The target is a Roadblock/LAMTOR2 domain-containing protein from Amycolatopsis.

Target sequence: MNPSPWRSVRIAPARTPGGQATHVVLGLVAMGGGHLVAIRVGDGEPAHLARQGALELLASVRQVIAEQDRLDGRGSDE

Starting antibody Fv, numbered sequentially along each chain: VH: QVQLVQSGAEVKKPGSSVKVSCKASGGSLSSYTTYVSWVRQAPGQGLEWMGGIFPSSGTTNYAQKFQGRVTITADESTSTAYMELSSLRSEDTAVYYCARSDSYRFPDVWGQGTTVTVSS VL: DIQMTQSPSSVSTSVGDRVTITCRASQDSGYPVAWYQQKPGKAPKLLIYDTDELESGVPSRFSGSGSGTDFTLTISTLQPEDFATYYCQQQRPFTITFGGGTKVDIK

Co-folded model of the target and the binder:
């Protein structure tokens, strides 16, 4: 049984450490009668998150951005 | 409701360059998730993606066929994207479209097209 | 790069017929497919996104399906206004690929 294509795909631009353009992809994948959040960097192997894991990731990214702003001396940027 | 309005038709000589503009109205291009693509269509031919830009970061991507000849830029303050194609040849005669997608999903808002004619 | 091979390249058919257009990706990327309609002299119009989701304002006679490398647009009951060229597009980050198009002519 082949999985359905991802849906609700979102892309954030990114760069490799060498400065080459890459991306972070988020989407939904059908699994076990429901959906998981899928995340992938570039063409790498995706990871699948249940709802709780996806919510924890969201909260963590927000906190990392806040610390980035503090360390770089920027005002809030959400 | 975002609309994309492109600059007018151009007639160019081989070897010259053309720069087409694409201005958003009823919205802006400043969201982190906005991607603007450029797609062309030669007479009687299909759609051909040339490249695109995330205006918020200035990050660009180009189709390999156009690498080295196309430059895509954006000005967030005017909500305008630009595509410049250099070293024009008669084969570059086409209608050039800009198109917007949210989160780089797929283009859902298209400009009206800009006809570029390259004649000797 | 992923190539999208669209078939047929053209079809002549009658009002009321079912029309099926296919796209085959050269490899399974896992990314969805969109379908566009283009009438002469006009910009393409999005019909289907995420492989099978109907864009707002698009008549329900249009539907999409597919998985892996094989994707399909179906017009269940062709109407006179459906004369157009149809394109598939697989969304892969920074490598947008359109199919070659299918011209639908009404007899």
């Amino acid at each position: 049984m082949n999985p359905s294509p991802w849906r609700s795909v979102r892309i954030a631009p990114a760069r490799t450490p060498g400065g080459q353009a890459t991306h972070v992809v988020l989407g939904l994948v059908a699994m076990g009668g429901g959906h998981l959040v899928a995340i992938r960097v570039g063409d790498g192997e995706p990871a699948h998150l249940a709802r709780q894991g996806a919510l924890e990731l969201l909260a963590s990214v927000r906190q990392v951005i806040a610390e980035q702003d503090r360390l770089d001396g920027r005002g809030s940027d959400e | 409701q975002v609309q994309l309005v492109q600059s007018g038709a151009e007639v160019k000589k081989p070897g010259s360059s053309v720069k087409v503009s694409c201005k958003a109205s009823g919205g802006s291009l400043s969201s982190y998730t906005t991607y603007v693509s450029w797609v062309r269509q030669a007479p009687g031919q299909g759609l051909e993606w040339m490249g695109g830009i995330f205006p918020s970061s200035g990050t660009t991507n180009y189709a390999q066929k156009f690498q080295g000849r196309v430059t895509i830029t954006a000005d967030e303050s005017t909500s305008t994207a630009y595509m410049e194609l250099s070293s024009l040849r008669s084969e570059d005669t086409a209608v050039y479209y800009c198109a917007r997608s949210d989160s780089y999903r797929f283009p859902d808002v298209w400009g009206q097209g800009t006809t570029v004619t390259v004649s000797s | 790069d992923i190539q999208m091979t669209q078939s047929p390249s053209s079809v002549s058919t009658s009002v009321g017929d079912r029309v099926t257009i296919t796209c085959r990706a050269s490899q399974d990327s896992g990314y969805p497919v969109a379908w566009y309609q283009q009438k002469p002299g006009k910009a393409p119009k999005l019909l289907i996104y995420d492989t099978d989701e109907l864009e707002s304002g698009v008549p329900s006679r249009f539907s999409g399906s597919g998985s892996g490398t094989d994707f399909t647009l179906t017009i269940s009951t062709l109407q006179p206004e459906d004369f157009a060229t149809y394109y598939c597009q697989q969304q892969r980050p920074f490598t947008i690929t359109f199919g070659g198009g299918t011209k639908v002519d009404i007899k």

All structures and binding changes described here are computed predictions, not measurements.

## Round 1: Light-chain Tyr31His

Problem: Light-chain Tyr31, in CDR-L1, lies against target Arg40 and hydrogen-bonds to it. What does Tyr31His do to predicted binding?

Solution: It weakens predicted binding, so the starting design remains the parent, the design to be mutated next. The variant cannot be placed reliably, but the shorter histidine may fail to reach Arg40.

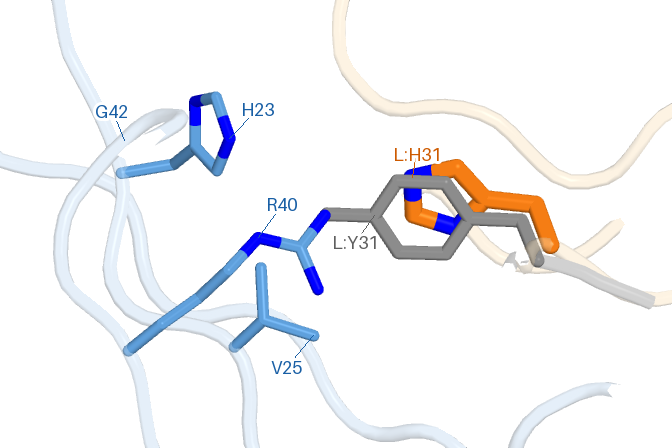
Light-chain Tyr31His near target His23, Val25 and Arg40, with the old side chain gray, the new one orange and target residues blue. Here and below, any dashes link polar atoms that lie close in one sampled model; a bond that most other predictions lack is treated as absent in the text.

## Round 2: Heavy-chain Thr59Tyr

Problem: Heavy-chain Thr59, in CDR-H2, grazes target Pro13 and Arg15. Is Thr59Tyr predicted to strengthen, weaken or preserve binding?

Solution: It preserves binding, by this prediction, and the parent stays. Tyr59 meets target Pro13 and Ala21, and heavy-chain Tyr32 also engages Pro13. The light chain gains contact with target Trp6 but loses some with Val9, Thr22 and His23, so the changes may cancel.

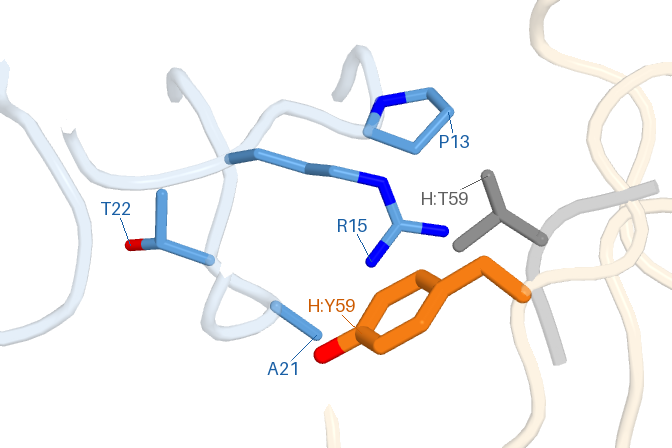
Heavy-chain Thr59Tyr with target Pro13, Arg15, Ala21 and Thr22.

## Round 3: Heavy-chain Phe54Asp and light-chain Phe94Met

Problem: Heavy-chain Phe54 (CDR-H2) rests on target Pro13, and light-chain Phe94 (CDR-L3) on target Thr22 and His23. How would Phe54Asp with Phe94Met change the modelled interaction?

Solution: The pair would weaken it and is dropped. No dependable structure emerges. Aspartate is probably a poor partner for proline's nonpolar ring, though either mutation could be responsible.

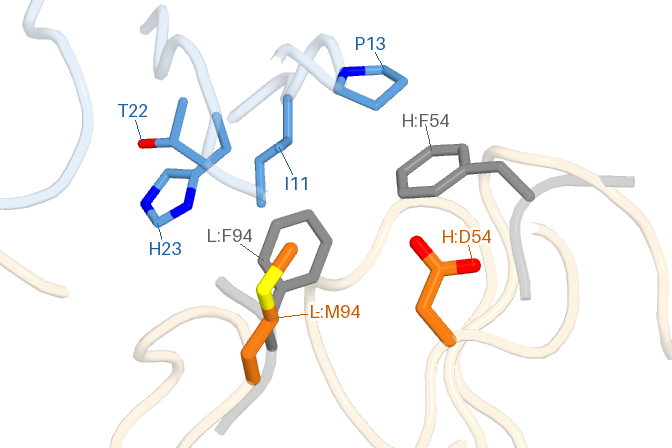
Heavy-chain Phe54Asp and light-chain Phe94Met with target Ile11, Pro13, Thr22 and His23.

## Round 4: Heavy-chain Arg105Gln

Problem: Heavy-chain Arg105, in CDR-H3, sits against target Arg10. Is Arg105Gln expected to enhance or reduce affinity?

Solution: It is expected to enhance affinity, and the variant becomes the parent. Gln105 makes no consistent target contact. Light-chain Tyr31 picks up target Val9, while light-chain Phe94 leaves target Thr22. The likely benefit is relief of repulsion between two arginines.

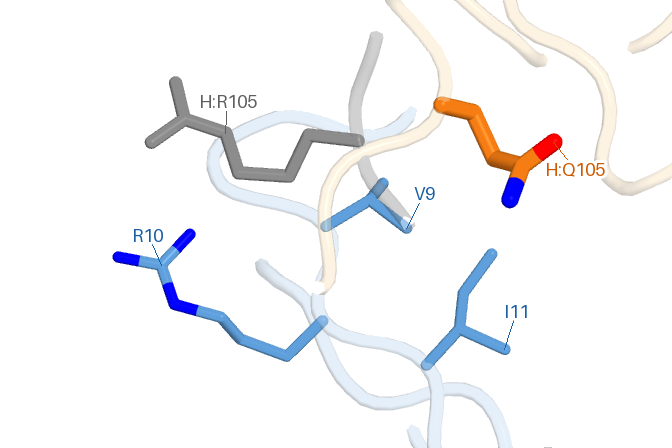
Heavy-chain Arg105Gln with target Val9, Arg10 and Ile11.

## Round 5: Heavy-chain Tyr32Asp

Problem: Heavy-chain Tyr32, in CDR-H1, has no lasting contact with the target. What does Tyr32Asp do to predicted binding?

Solution: Nothing notable; predicted binding holds steady and the parent is unchanged. Asp32 is similarly unengaged, which probably explains the tolerance, although light-chain Tyr31 loses touch with target Val9.

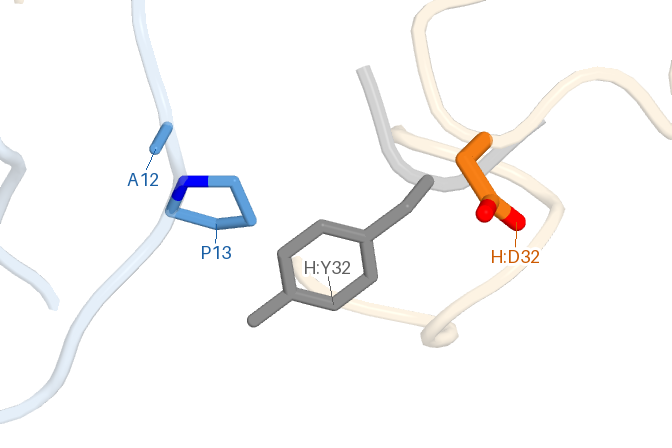
Heavy-chain Tyr32Asp with target Ala12 and Pro13.

## Round 6: Heavy-chain Ser103Asp and light-chain Asp28Phe

Problem: Heavy-chain Ser103 (CDR-H3) contacts target Arg10, and light-chain Asp28 (CDR-L1) brushes target Asn2. Are Ser103Asp and Asp28Phe together predicted to strengthen, weaken or preserve binding?

Solution: They weaken it, by this prediction, and neither is kept. The variant's placement is uncertain. An aspartate near Arg10 looks attractive, but it may fit poorly there, or the new phenylalanine may do the harm.

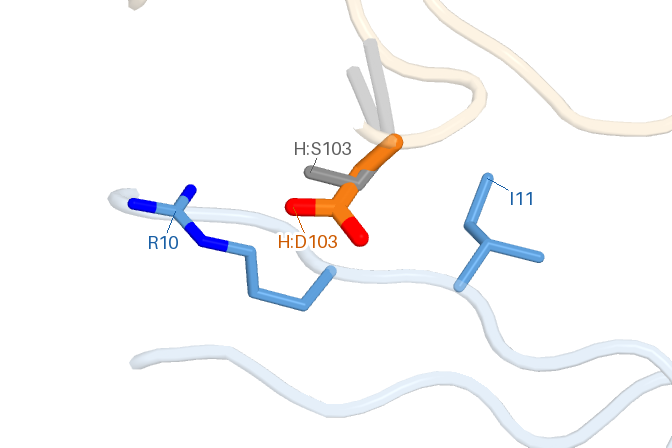
Heavy-chain Ser103Asp with target Arg10 and Ile11.

## Round 7: Heavy-chain Phe54Leu and light-chain Asp52Glu

Problem: Heavy-chain Phe54 covers target Pro13, while light-chain Asp52 (CDR-L2) forms a salt bridge with target Arg7. How would Phe54Leu with Asp52Glu change the modelled interaction?

Solution: They would weaken it greatly, so the parent stands. There is no trustworthy structure to inspect. Both mutations look conservative, yet leucine gives up a flat aromatic face and glutamate moves the charge outward; either could spoil a close fit.

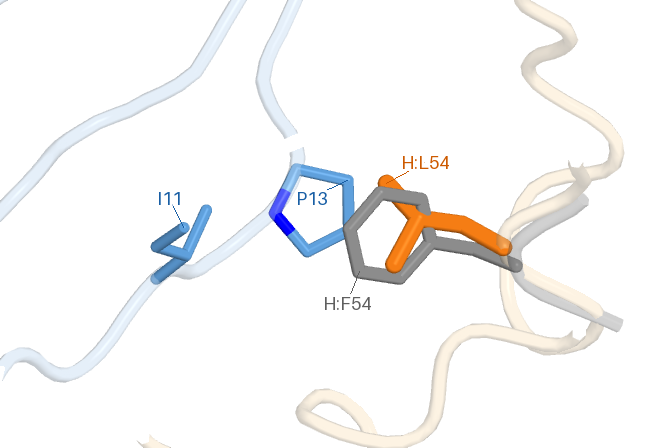
Heavy-chain Phe54Leu, overlaid on the parent's pose, with target Ile11 and Pro13.

## Round 8: Light-chain Tyr31Arg

Problem: Light-chain Tyr31 now nestles against target Trp6 and Val9 and hydrogen-bonds to Arg40. Is Tyr31Arg expected to enhance or reduce affinity?

Solution: It is expected to reduce affinity sharply and is discarded. The new contacts are unclear, but arginine would bring positive charge near Arg40. Since histidine also falls short, the site seems to prefer tyrosine's combination of nonpolar ring and hydroxyl.

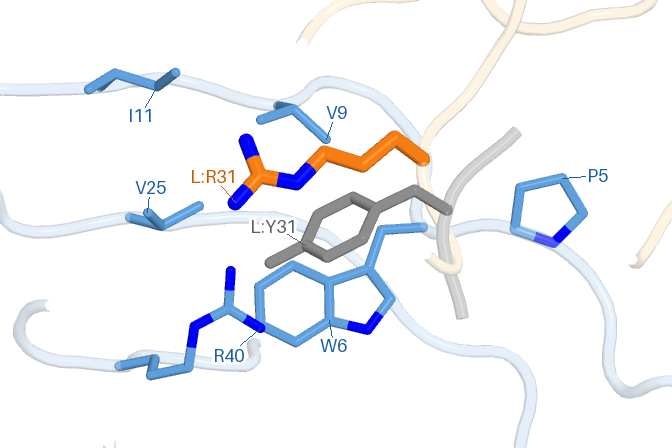
Light-chain Tyr31Arg with target Trp6, Val9, Val25 and Arg40.

## Round 9: Light-chain Asp52Trp and Phe94Ala

Problem: Light-chain Asp52 pairs with target Arg7, and light-chain Phe94 now touches target Ile11 and His23. What do Asp52Trp and Phe94Ala do to predicted binding?

Solution: They weaken predicted binding severely, and the parent stays. No clear binding arrangement emerges. Tryptophan cannot form the salt bridge and alanine offers little packing surface, so both may contribute.

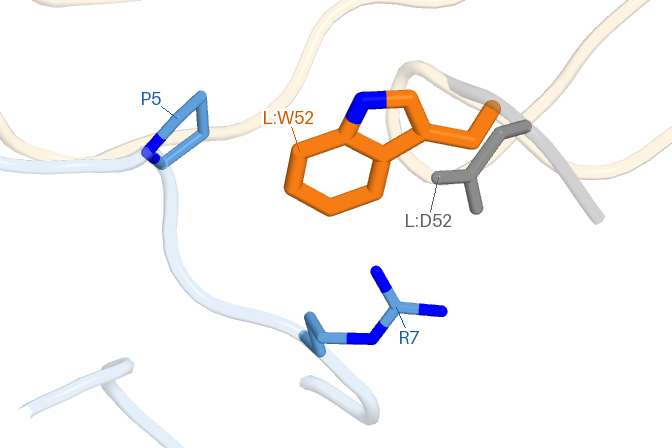
Light-chain Asp52Trp with target Pro5 and Arg7.

## Round 10: Heavy-chain Thr59Arg and Gln105Asp

Problem: Heavy-chain Thr59 skims target Pro13 and Arg15, and heavy-chain Gln105 has no regular target partner. Are Thr59Arg and Gln105Asp together predicted to strengthen, weaken or preserve binding?

Solution: They weaken it greatly, by this prediction, and are dropped. The complex is too uncertain to show why. Arg59 might repel target Arg15, as the tolerated tyrosine would not, but Asp105 could also be at fault.

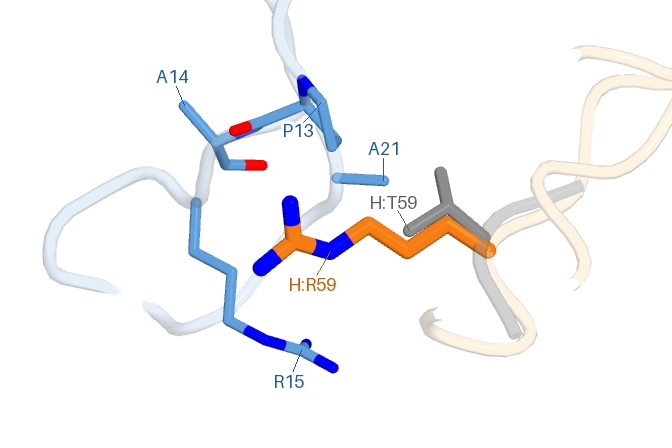
Heavy-chain Thr59Arg with target Pro13, Ala14, Arg15 and Ala21.

## Round 11: Light-chain Gly30Glu

Problem: Light-chain Gly30, in CDR-L1, shares a backbone-to-backbone hydrogen bond with target Trp6. How would Gly30Glu change the modelled interaction?

Solution: It would strengthen it, and this variant becomes the parent. Glu30 keeps the backbone bond and adds a salt bridge to target Arg40. The gain probably comes from adding a complementary charge without sacrificing an existing contact.

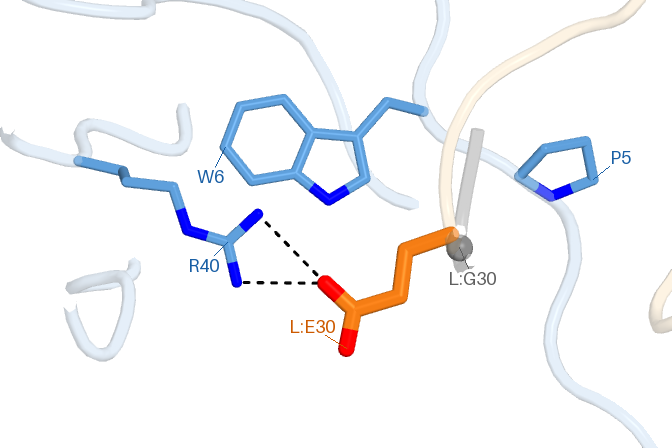
Light-chain Gly30Glu with target Pro5, Trp6 and Arg40.

## Round 12: Heavy-chain Ser57Val

Problem: Heavy-chain Ser57, in CDR-H2, only just reaches target Pro13 and Arg15. Is Ser57Val expected to enhance or reduce affinity?

Solution: It is expected to do neither and is not kept. Val57 settles against Pro13, while light-chain Tyr31 loses a contact with target Val25, perhaps an even trade.

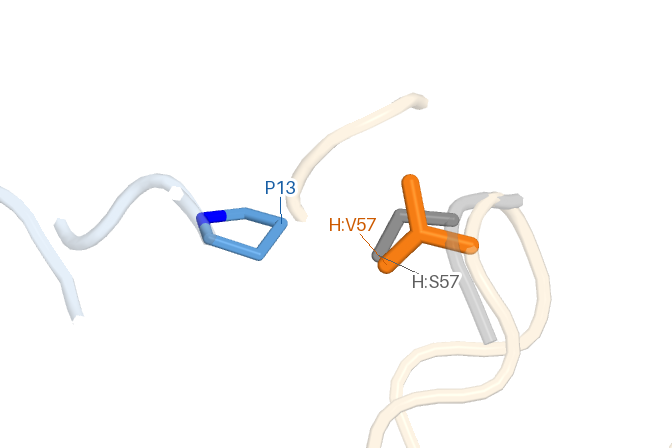
Heavy-chain Ser57Val with target Pro13.

## Round 13: Light-chain Asp50Lys

Problem: Light-chain Asp50, in CDR-L2, lies against target Arg7 and hydrogen-bonds to the backbone of Ser8. What does Asp50Lys do to predicted binding?

Solution: It weakens predicted binding, so Asp50 stays. Lys50 touches Ser8 but loses the hydrogen bond and the Arg7 contact, and light-chain Tyr31 slips off target Val25. Lysine's side chain cannot accept a hydrogen bond and may also repel Arg7.

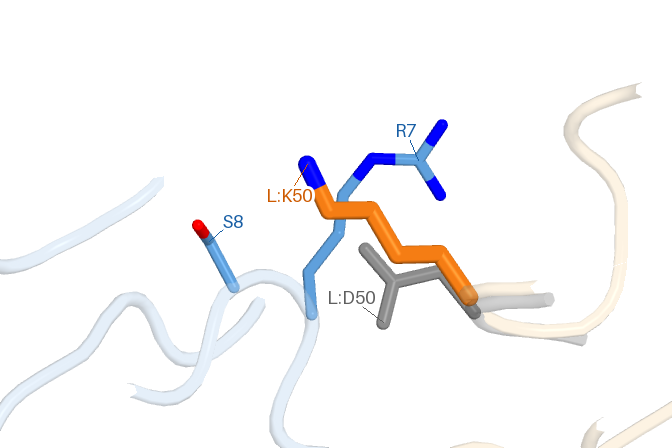
Light-chain Asp50Lys with target Arg7 and Ser8.

## Round 14: Heavy-chain Tyr104Asn and light-chain Phe94Pro

Problem: Heavy-chain Tyr104 (CDR-H3) leans on target Val9 and Arg10, and light-chain Phe94 on target Ile11 and His23. Are Tyr104Asn and Phe94Pro together predicted to strengthen, weaken or preserve binding?

Solution: They strengthen it, by this prediction, and both enter the parent. Asn104 only grazes Val9 and Arg10, and Pro94 retains just His23. However, heavy-chain Asp102 gains a salt bridge with target Arg10, and light-chain Gln91 reaches target Val9. The smaller residues may let these neighbours approach, though neither mutation can be credited alone.

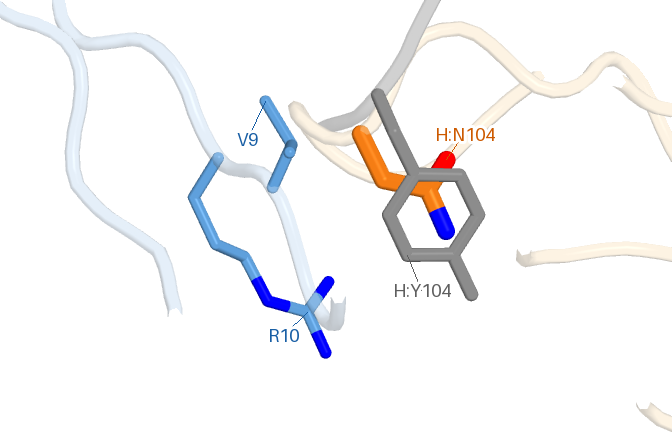
Heavy-chain Tyr104Asn with target Val9 and Arg10.

## Round 15: Light-chain Glu30Gly

Problem: Light-chain Glu30 has a backbone hydrogen bond with target Trp6 and a salt bridge with Arg40. How would Glu30Gly change the modelled interaction?

Solution: It would weaken it greatly, so Glu30 stays. Glycine keeps the backbone bond but loses the salt bridge. Light-chain Tyr31, Pro32 and framework Phe71 also lose contact with target Val25, Trp6 and Pro5, respectively, suggesting that the bridge steadies this whole region.

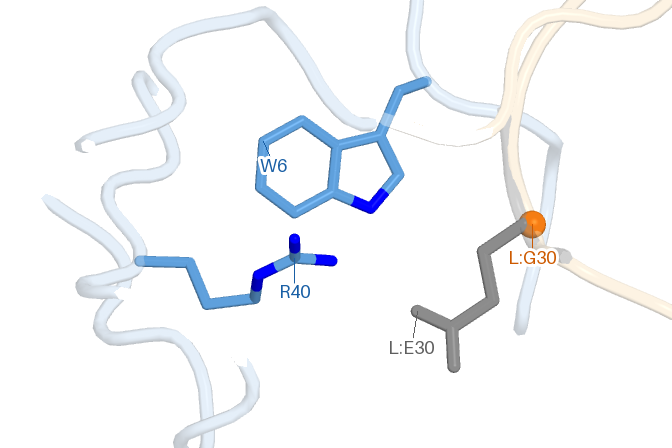
Light-chain Glu30Gly with target Trp6 and Arg40.

## Round 16: Light-chain Asp50Leu

Problem: Light-chain Asp50 contacts target Arg7, now also through a backbone hydrogen bond, and still bonds to the Ser8 backbone. Is Asp50Leu expected to enhance or reduce affinity?

Solution: It is expected to reduce affinity sharply, and the parent stands. Leu50 merely rests on Ser8, while light-chain Phe71 and Gln91 lose target Pro5 and Val9, respectively. With both lysine and neutral leucine faring worse, the likely common cause is losing aspartate's charge and hydrogen bonding.

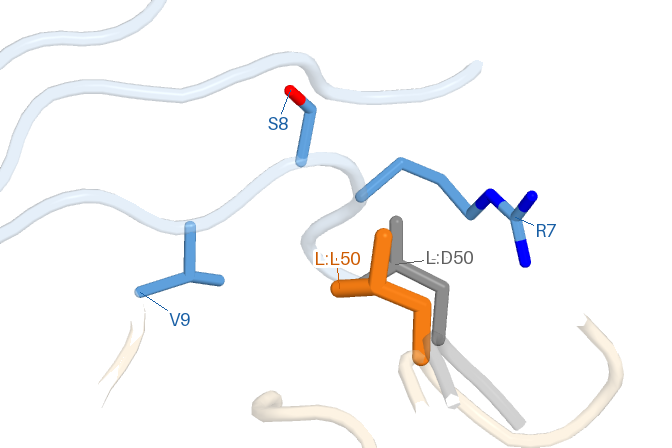
Light-chain Asp50Leu with target Arg7, Ser8 and Val9.

## Round 17: Heavy-chain Phe54Trp

Problem: Heavy-chain Phe54 now spans target Ile11 and Pro13. What does Phe54Trp do to predicted binding?

Solution: Nothing notable; predicted binding holds steady and the parent keeps Phe54. Trp54 touches the same residues, suggesting that phenylalanine already supplies enough aromatic surface.

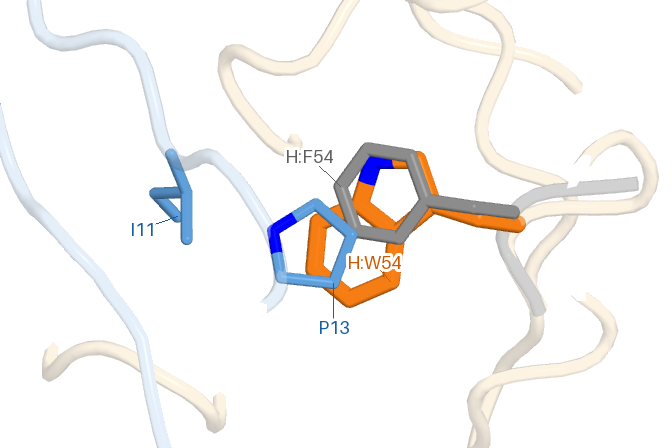
Heavy-chain Phe54Trp with target Ile11 and Pro13.

## The final design

The best design comes from round 14. It carries heavy-chain Tyr104Asn and Arg105Gln with light-chain Gly30Glu and Phe94Pro. Its predicted binding is far better than the starting design's, with moderate confidence in the modelled interface.

Final sequence: VH: QVQLVQSGAEVKKPGSSVKVSCKASGGSLSSYTTYVSWVRQAPGQGLEWMGGIFPSSGTTNYAQKFQGRVTITADESTSTAYMELSSLRSEDTAVYYCARSDSNQFPDVWGQGTTVTVSS VL: DIQMTQSPSSVSTSVGDRVTITCRASQDSEYPVAWYQQKPGKAPKLLIYDTDELESGVPSRFSGSGSGTDFTLTISTLQPEDFATYYCQQQRPPTITFGGGTKVDIK

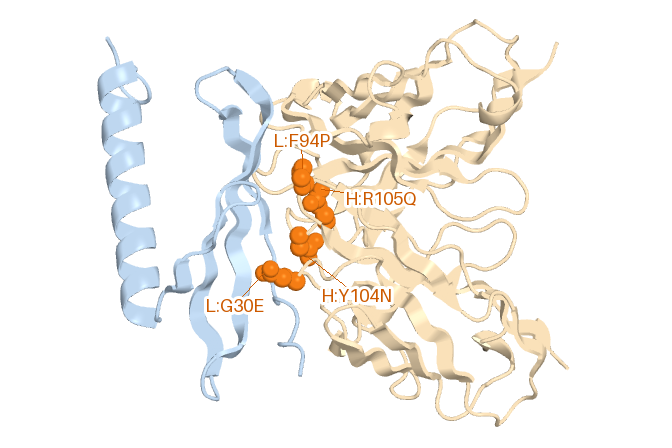
The final complex, with the target pale blue, the binder pale orange and side chains that differ from the start as orange spheres.

## What this target wants

The predictions favor well-placed acidic side chains facing the target's arginines. Light-chain Glu30 pairs with target Arg40, heavy-chain Asp102 with target Arg10, and light-chain Asp52 and Glu53 with target Arg7, while light-chain Asp50 holds the target loop at Arg7 and Ser8. Of these, Glu30 and Asp50 have direct support from single mutations.

They also favor rings against the nonpolar patches. Light-chain Tyr31 covers target Trp6, Val9 and Val25 while bonding to Arg40, and either phenylalanine or tryptophan at heavy-chain 54 suits target Ile11 and Pro13. Light-chain Pro32, Pro93 and Pro94 add packing, and backbone hydrogen bonds join light-chain Glu30 to target Trp6 and heavy-chain Ser103 to target Ile11. Neutral glutamine is preferred to arginine at heavy-chain 105, and the compact heavy-chain Asn104 and light-chain Pro94 are favored as a pair.

The predictions discourage positive charge near the target's arginines and replacement of light-chain Glu30, Tyr31 or Asp50. Changing light-chain Asp52, removing the ring at heavy-chain 54 or adding aspartate at heavy-chain 103 or 105 also looks risky, although each is tested only alongside another mutation. Extra packing against target Pro13 from heavy-chain 57 or 59 brings no predicted gain.